# Side-chain replacements in a nanobody against ParE

A helical surface that mixes greasy and charged side chains poses a double problem: a binder has to cover the hydrocarbon while leaving the neighboring charges with partners or water. The surface here belongs to the plasmid stabilization system protein ParE from Sphingomonadaceae, and the binder is a 125-residue nanobody. All structures and binding outcomes below are computed predictions, with no experimental measurement behind them.

Target sequence: MKQLIWSPTAQADLAAVDDFLYDEDPDFADRVALSSVRSARLLLDWPFAGSPWGDGGQHKWRVKQTPYILIYRPVDDAIVILHVLHERQNWGIEP

Starting nanobody: EVQLVESGGGLVQPGGSLRLSCAASGFTFSDYRVAWFRQAPGKEREGVSGILSSGGSTYYADSVKGRFTISSDNAKNTVYLQMNSLRPEDTAVYYCARFLVARAATLIPELVAYWGKGTLVTVSS

Modelled complex:
């Protein structure tokens, strides 16, 4: 059975998103956190549903009904979430 | 690696008290919310109490307010749940949990990043 793994970087990204949103709209912050987890869990059934990003096995997957994108890598026994990024930001990372 | 180790469960009479401990390691303790959940036989796992260790912010489920107290010892990376005035309906396996986010208001299991193995609390006359 595949595991869902949040890398240390992805956990920090999600925490920063939550901190950014919480003071302005706590209900939306909660929905983003939940939607991030639920969107990521779909990848357990559909590991390659996200669009390829680069040639190193990384993929992009939208957090449903939010402007946030998960960068992830499917591996033998896991889906590894590498980053949580806003769709309108310069990400400053390469695949 | 993240580890959460619960202790302090046991058998206690109604009206009695227990203190649960959760020893945490493998992460920066002050950055994350730690909470207690419980699961009684045939029921879904439910949130009991949570704490954000950096600020002392605490919250409690309505069913335990006034009876349970959550606290932390940041030097020992340990969260405590003092349970007083215990009732038979408090019988459950109690789980320590570390959340993905620090400030989510809702204690829902889907936001938990890591679970402990649980400690059984039995309240019976």
């Amino acid at each position: 059975m595949k595991q869902l793994i949040w890398s240390p970087t992805a956990q920090a990204d999600l925490a920063a998103v939550d901190d950014f949103l919480y003071d302005e709209d706590p209900d939306f912050a909660d929905r983003v956190a939940l939607s991030s987890v639920r969107s990521a869990r779909l990848l357990l059934d559909w590991p390659f549903a996200g669009s390829p990003w680069g040639d190193g096995g990384q993929h992009k997957w939208r957090v449903k009904q939010t402007p946030y994108i998960l960068i992830y890598r499917p591996v033998d026994d896991a889906i590894v979430i590498l980053h949580v990024l806003h769709e309108r930001q310069n990400w400053g990372i390469e695949p | 690696e993240v580890q959460l180790v619960e202790s302090g469960g046991g058998l206690v009479q109604p009206g009695g008290s227990l203190r649960l401990s959760c020893a945490a390691s493998g992460f920066t303790f002050s950055d994350y919310r730690v909470a207690w959940f419980r699961q009684a036989p045939g029921k879904e796992r439910e949130g009991v109490s949570g704490i954000l260790s950096s600020g002392g912010s605490t919250y409690y489920a309505d069913s335990v307010k006034g009876r349970f107290t959550i606290s932390s010892d940041n030097a020992k990376n340990t969260v405590y749940l003092q349970m007083n005035s215990l009732r038979p309906e408090d019988t459950a396996v109690y789980y320590c949990a570390r959340f993905l986010v620090a400030r989510a208001a809702t204690l829902i299991p889907e936001l938990v990043a890591y679970w402990g193995k649980g400690t059984l609390v039995t309240v019976s006359s």

Numbering runs sequentially along each chain and follows no antibody scheme.

The starting nanobody meets ParE through its CDR3 loop. Binder Leu100 rests on target Trp6 and Leu14, while binder Val101, Ile108 and Leu111 cover a stretch that includes target Leu14, Ala33 and Leu34. Binder Arg103 and Glu110 form salt bridges, and binder Arg98 and Tyr114 hydrogen-bond to target Gln11. Each variant is made from the best design so far, initially this one, and replaces CDR3 residues unless stated otherwise.

## Glu110Lys

Binder Glu110, which forms a salt bridge with target Arg38, becomes lysine. In terms of binding, this presumably leaves the nanobody inferior to the starting design. No reliable bound arrangement emerges, probably because an attractive charge pair has become a repulsive one.

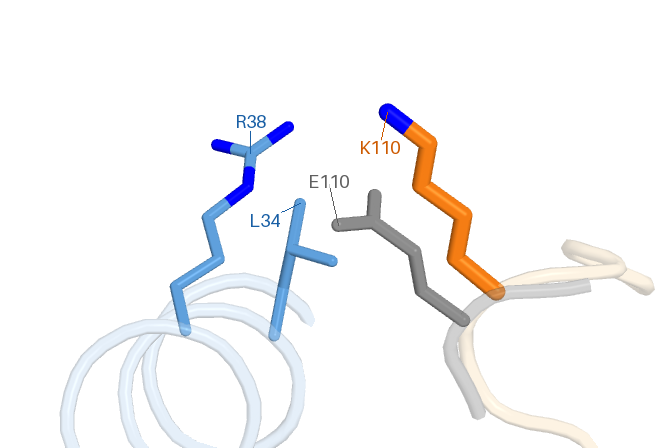
Glu110Lys beside target Leu34 and Arg38, with the old side chain in gray, the new one in orange and target residues in blue. In every panel, a dashed line is a polar contact in that particular model; the description keeps to bonds found in a majority of the models.

## Leu111Asn

Asparagine replaces binder Leu111, which lies against target Ala33 and Leu34. Set against the starting design, the variant is predicted to underperform. Its placement is uncertain. An amide would likely give up water here without finding hydrogen-bond partners among these nonpolar side chains.

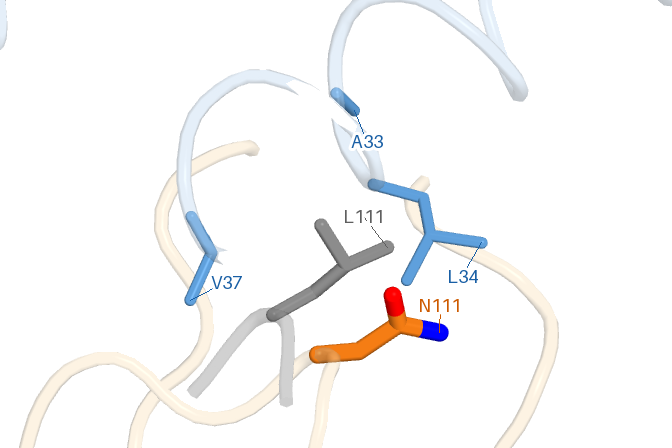
Leu111Asn with target Ala33, Leu34 and Val37.

## Glu110Asp and Leu111Glu

This pair shortens the binder's acid facing target Arg38 and puts another acid at the contact with target Ala33 and Leu34. The variant is expected to bind less tightly than the starting design, and it has no dependable docked structure. Burying a carboxylate could be costly, and aspartate may fall short of the arginine, but the effects cannot be separated.

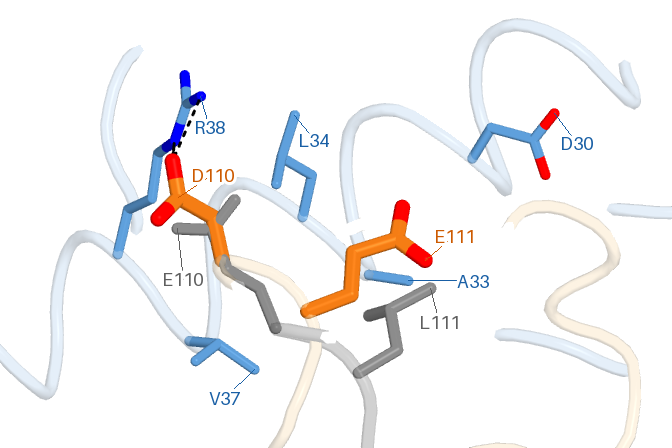
Glu110Asp and Leu111Glu with target Asp30, Ala33, Leu34, Val37 and Arg38.

## Ile108Pro

Binder Ile108, in contact with target Leu34, becomes proline. Predicted binding is about on par with the starting design. The proline ring also meets Leu34, suggesting that a compact nonpolar group suffices here. Isoleucine stays.

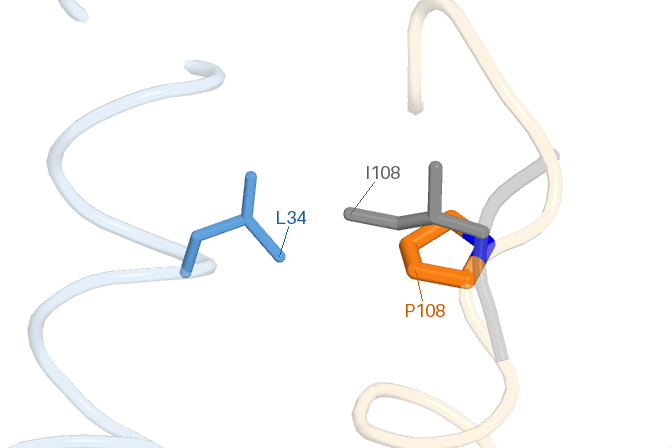
Ile108Pro with target Leu34.

## Val101Leu, Glu110Arg and Leu111Ser

Binder Val101 sits against target Leu14 and Asp18, and is replaced along with the binder's partners for target Arg38 and the Ala33–Leu34 patch. In the modelled comparison, this set underperforms the starting design. It cannot be docked with confidence. Charge reversal at 110 and polarity at 111 echo the earlier single replacements, leaving the effect of Leu101 unknown.

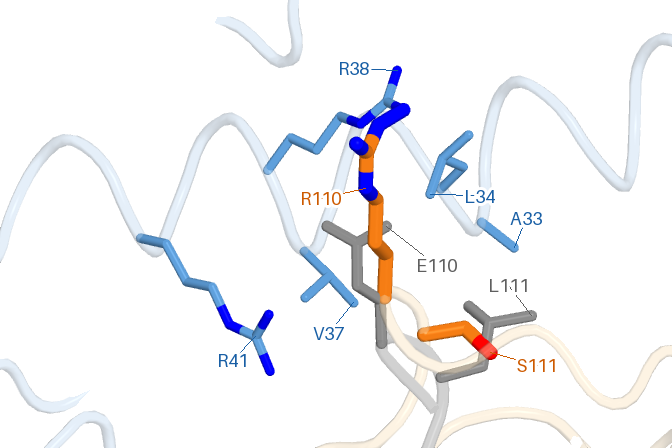
Glu110Arg and Leu111Ser with target Ala33, Leu34, Val37, Arg38 and Arg41.

## Ala105Phe

Binder Ala105 only grazes target Tyr22 and Asp30. The phenylalanine variant is expected to bind about as well as the starting design. Its ring settles against Tyr22, but this added contact brings no evident gain, and alanine is kept.

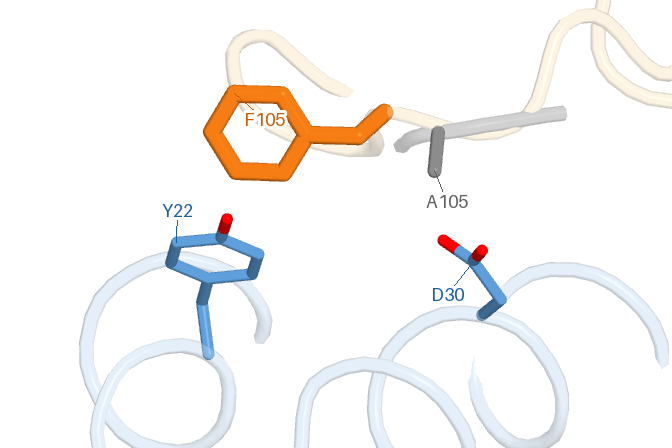
Ala105Phe with target Tyr22 and Asp30.

## Val101Ile, Ile108Val and Leu111Arg

Two conservative replacements alter the binder's contacts with target Leu14, Asp18 and Leu34, while arginine takes the place over Ala33 and Leu34. Together they presumably make binding inferior to that of the starting design. The complex is poorly defined. A charge on the nonpolar patch is the likeliest cause, though it is not tested alone.

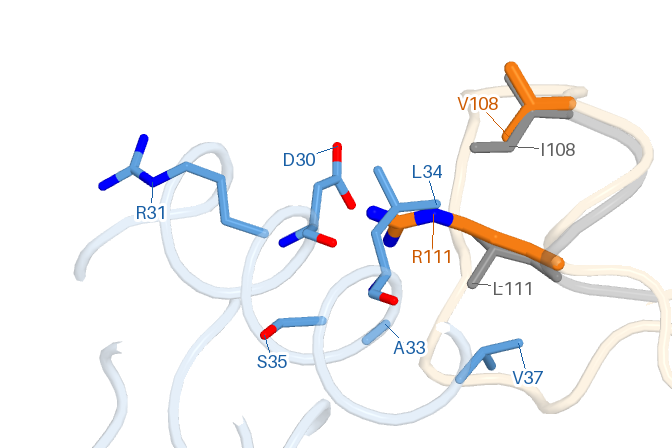
Leu111Arg and Ile108Val, laid onto the earlier design's pose, with target Asp30, Arg31, Ala33, Leu34, Ser35 and Val37.

## Tyr32Trp, Leu111Val and Tyr114Pro

Binder Tyr32, in CDR1, brushes target Gln11; binder Tyr114 hydrogen-bonds to it; and binder Leu111 covers target Ala33 and Leu34. Replacing all three is predicted to underperform the starting design, and no trustworthy pose results. Valine has less reach than leucine, while proline removes the hydroxyl and constrains the backbone. Any of the three replacements could contribute.

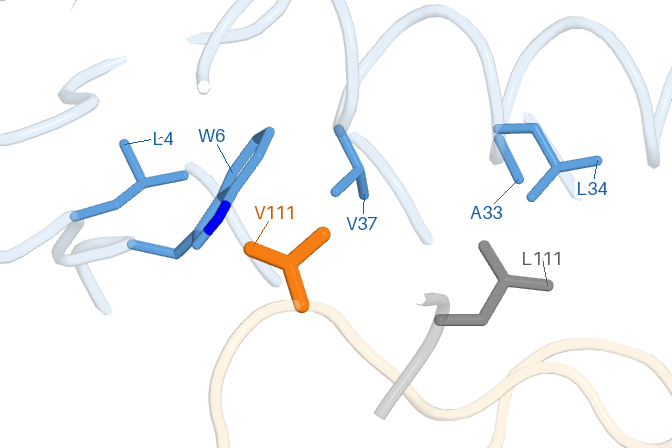
Leu111Val, laid onto the earlier design's pose, with target Leu4, Trp6, Ala33, Leu34 and Val37.

## Leu111Met

Methionine replaces the binder's leucine over target Ala33 and Leu34. This variant is expected to bind more tightly than the starting design. Met111 keeps those contacts and extends to target Val37, so a longer, flexible, nonpolar chain seems to cover the patch more fully. It becomes the best design so far.

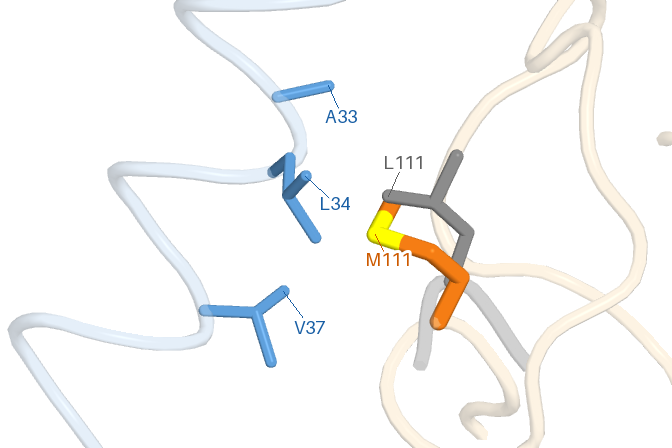
Leu111Met with target Ala33, Leu34 and Val37.

## Ala104Arg and Ala105Phe

Both binder alanines lie at the fringe of target Asp30. Enlarging them this way presumably makes binding inferior to that of the best design so far. Arg104 lies against Asp30 and forms a salt bridge with it, while Phe105 finds no lasting contact. The contacts do not explain the decline, and neither replacement is kept.

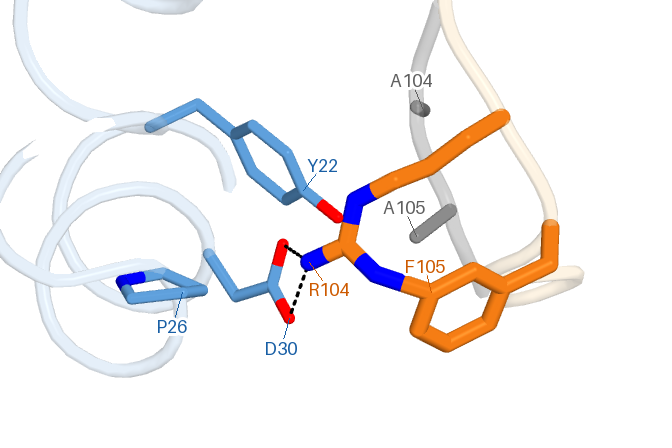
Ala104Arg and Ala105Phe, with the old binder laid onto the new pose, near target Tyr22, Pro26 and Asp30.

## Ala104Met

Binder Ala104, with its marginal contact to target Asp30, now becomes methionine. The variant is predicted to outperform the best design so far by a wide margin. Met104 rests against Asp30, and binder Arg103 regains a salt bridge with target Asp23 that was present at the start. The flexible chain may fill space along the helix and steady the loop. Met104 is carried forward.

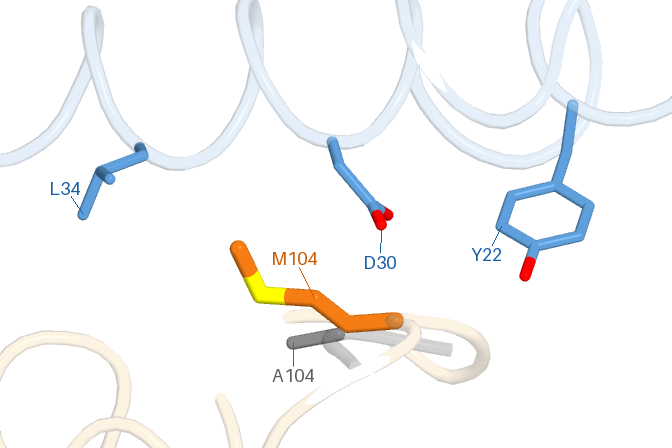
Ala104Met with target Tyr22, Asp30 and Leu34.

## Val101Gly, Glu110Asp and Met111Gly

Binder Val101 now touches target Leu14, Asp18 and Ala33, Glu110 pairs with target Arg38, and Met111 spans target Ala33, Leu34 and Val37. With all three shortened, the variant is expected to bind far less tightly than the best design so far. No convincing complex forms in the model. The glycines remove nonpolar surface and may also loosen the loop.

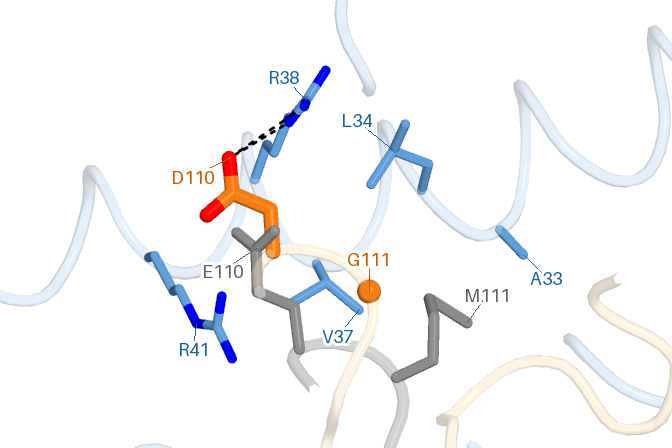
Glu110Asp and Met111Gly with target Ala33, Leu34, Val37, Arg38 and Arg41.

## Arg98Thr, Val101Asn and Arg103His

Binder Arg98 hydrogen-bonds to target Gln11, and Val101 covers target Leu14, Asp18 and Ala33. Binder Arg103 bridges to target Asp19 and Asp23, bonds to the Asp19 backbone and leans on Tyr22. These replacements presumably leave binding far inferior to that of the best design so far. The pose is unresolved. A lost hydrogen bond, an amide beside Leu14 and lost salt bridges are all possible causes.

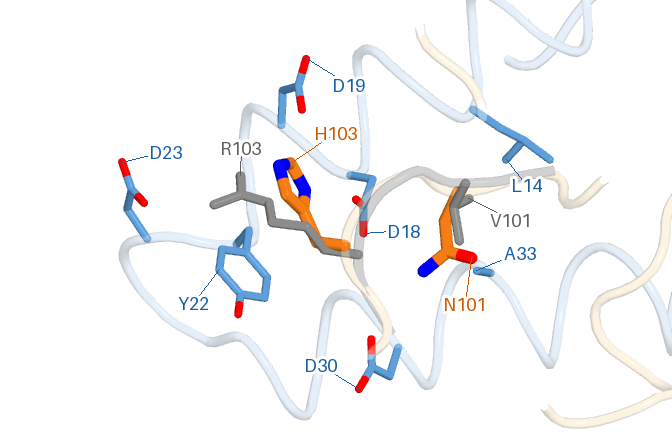
Arg103His and Val101Asn with target Leu14, Asp18, Asp19, Tyr22, Asp23, Asp30 and Ala33.

## Tyr32Phe, Arg103His and Tyr114Asn

Binder Tyr32 in CDR1 has no persistent target contact at this stage, Arg103 engages target Asp19, Tyr22 and Asp23, and Tyr114 bonds to target Gln11. The set is predicted to outperform the best design so far.

His103 fits against target Asp18, Asp19 and Tyr22 and hydrogen-bonds to Asp19. Neither Phe32 nor Asn114 holds a target contact, but binder Leu100 now meets Gln11. The ring's fit may offset the lost salt bridges, although no replacement can be credited alone. Histidine is at least tolerated, which shifts suspicion for the preceding variant toward Thr98 and Asn101. All three replacements are carried forward.

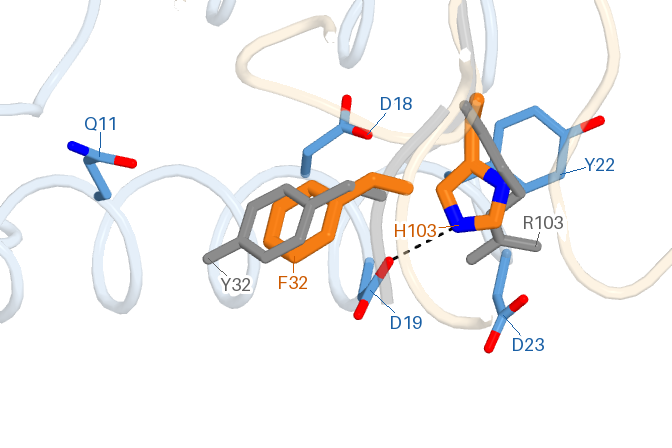
Arg103His and Tyr32Phe with target Gln11, Asp18, Asp19, Tyr22 and Asp23.

## Met104Asn

Asparagine replaces binder Met104 at target Asp30. The variant is expected to bind far less tightly than the best design so far. Asn104 only skims target Asp18, Asp30, Ala33 and Leu34, and new hydrogen bonds from binder His103 to Asp18 do not compensate. The short amide apparently cannot supply methionine's close fit.

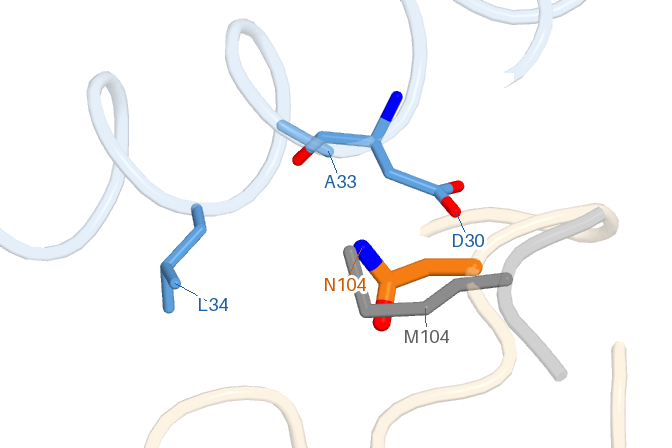
Met104Asn with target Asp30, Ala33 and Leu34.

## Ala102His

Binder Ala102, in faint contact with target Asp18, becomes histidine. Binding is presumably inferior to that of the best design so far. His102 merely brushes target Asp18 and Asp19, while binder His103 loses its close fit against Asp18. The added bulk may disturb its neighbor, and alanine stays.

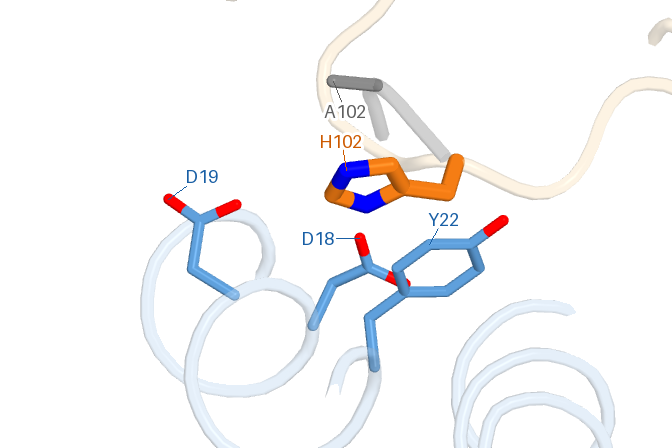
Ala102His with target Asp18, Asp19 and Tyr22.

## Phe99Leu and Asn114Tyr

Neither binder Phe99 nor Asn114 makes a sustained target contact. With leucine and tyrosine in their places, the variant is predicted to outperform the best design so far. Tyr114 restores the hydrogen bond to target Gln11, binder Leu100 loses its contact there, and Leu99 stays off the target. The restored bond is a plausible reason, but Leu99 could also affect loop shape. Both are carried forward.

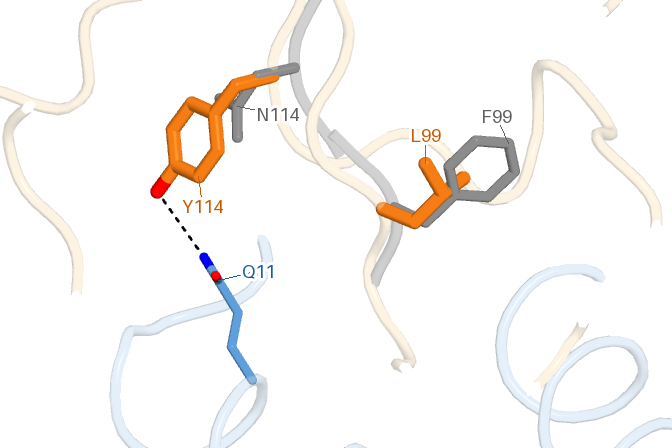
Asn114Tyr and Phe99Leu, with target Gln11 shown.

## Met104His

Histidine replaces the binder's methionine against target Asp30. The variant is expected to bind less tightly than the best design so far. His104 still lies against Asp30, but binder Ile108 loses contact with target Leu34. A rigid ring may shift the loop where methionine can bend to fit, and Met104 stays.

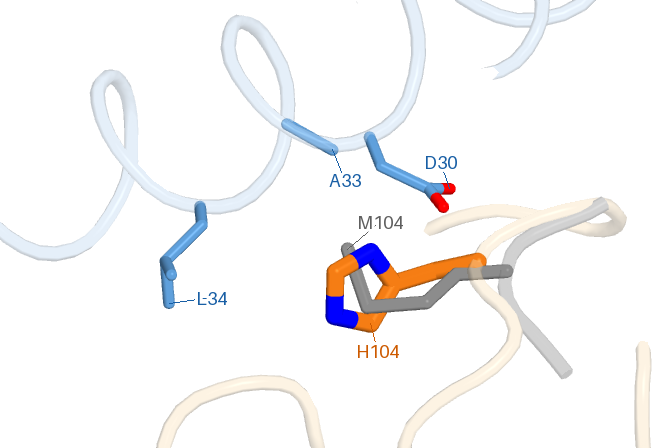
Met104His with target Asp30, Ala33 and Leu34.

## The resulting design

The best design overall carries Tyr32Phe, Phe99Leu, Arg103His, Ala104Met and Leu111Met. It is predicted to bind far better than the starting nanobody, with a confidently modelled interface.

Final nanobody: EVQLVESGGGLVQPGGSLRLSCAASGFTFSDFRVAWFRQAPGKEREGVSGILSSGGSTYYADSVKGRFTISSDNAKNTVYLQMNSLRPEDTAVYYCARLLVAHMATLIPEMVAYWGKGTLVTVSS

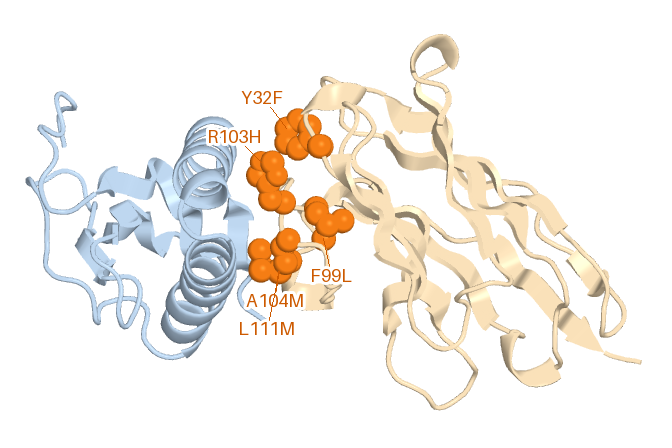
The whole final complex, with the target in pale blue, the binder in pale orange and side chains that differ from the start as orange spheres.

## What ParE asks of a binder

The predictions favor a CDR3 that lays flexible, nonpolar side chains along the target's helices. The clearest evidence is for binder Met111 over target Ala33, Leu34 and Val37, and binder Met104 against target Asp30. Binder Leu100 and Val101 cover target Leu14, and Ile108 meets target Leu34, where proline serves about equally well.

Around these, the models favor an acid at binder position 110, with glutamate pairing with target Arg38 and Arg41. Binder His103 fits against target Asp18, Asp19 and Tyr22, and binder Arg98 and Tyr114 hydrogen-bond to target Gln11. Support for these last three is less direct, since none is varied alone.

The predictions argue against a positive charge at binder position 110, polar side chains at 111, asparagine or histidine at 104, and histidine at 102. Added contacts are no guarantee either: an aromatic ring at 105 brings no predicted gain, and the variant with a salt bridge from 104 is predicted to bind less well.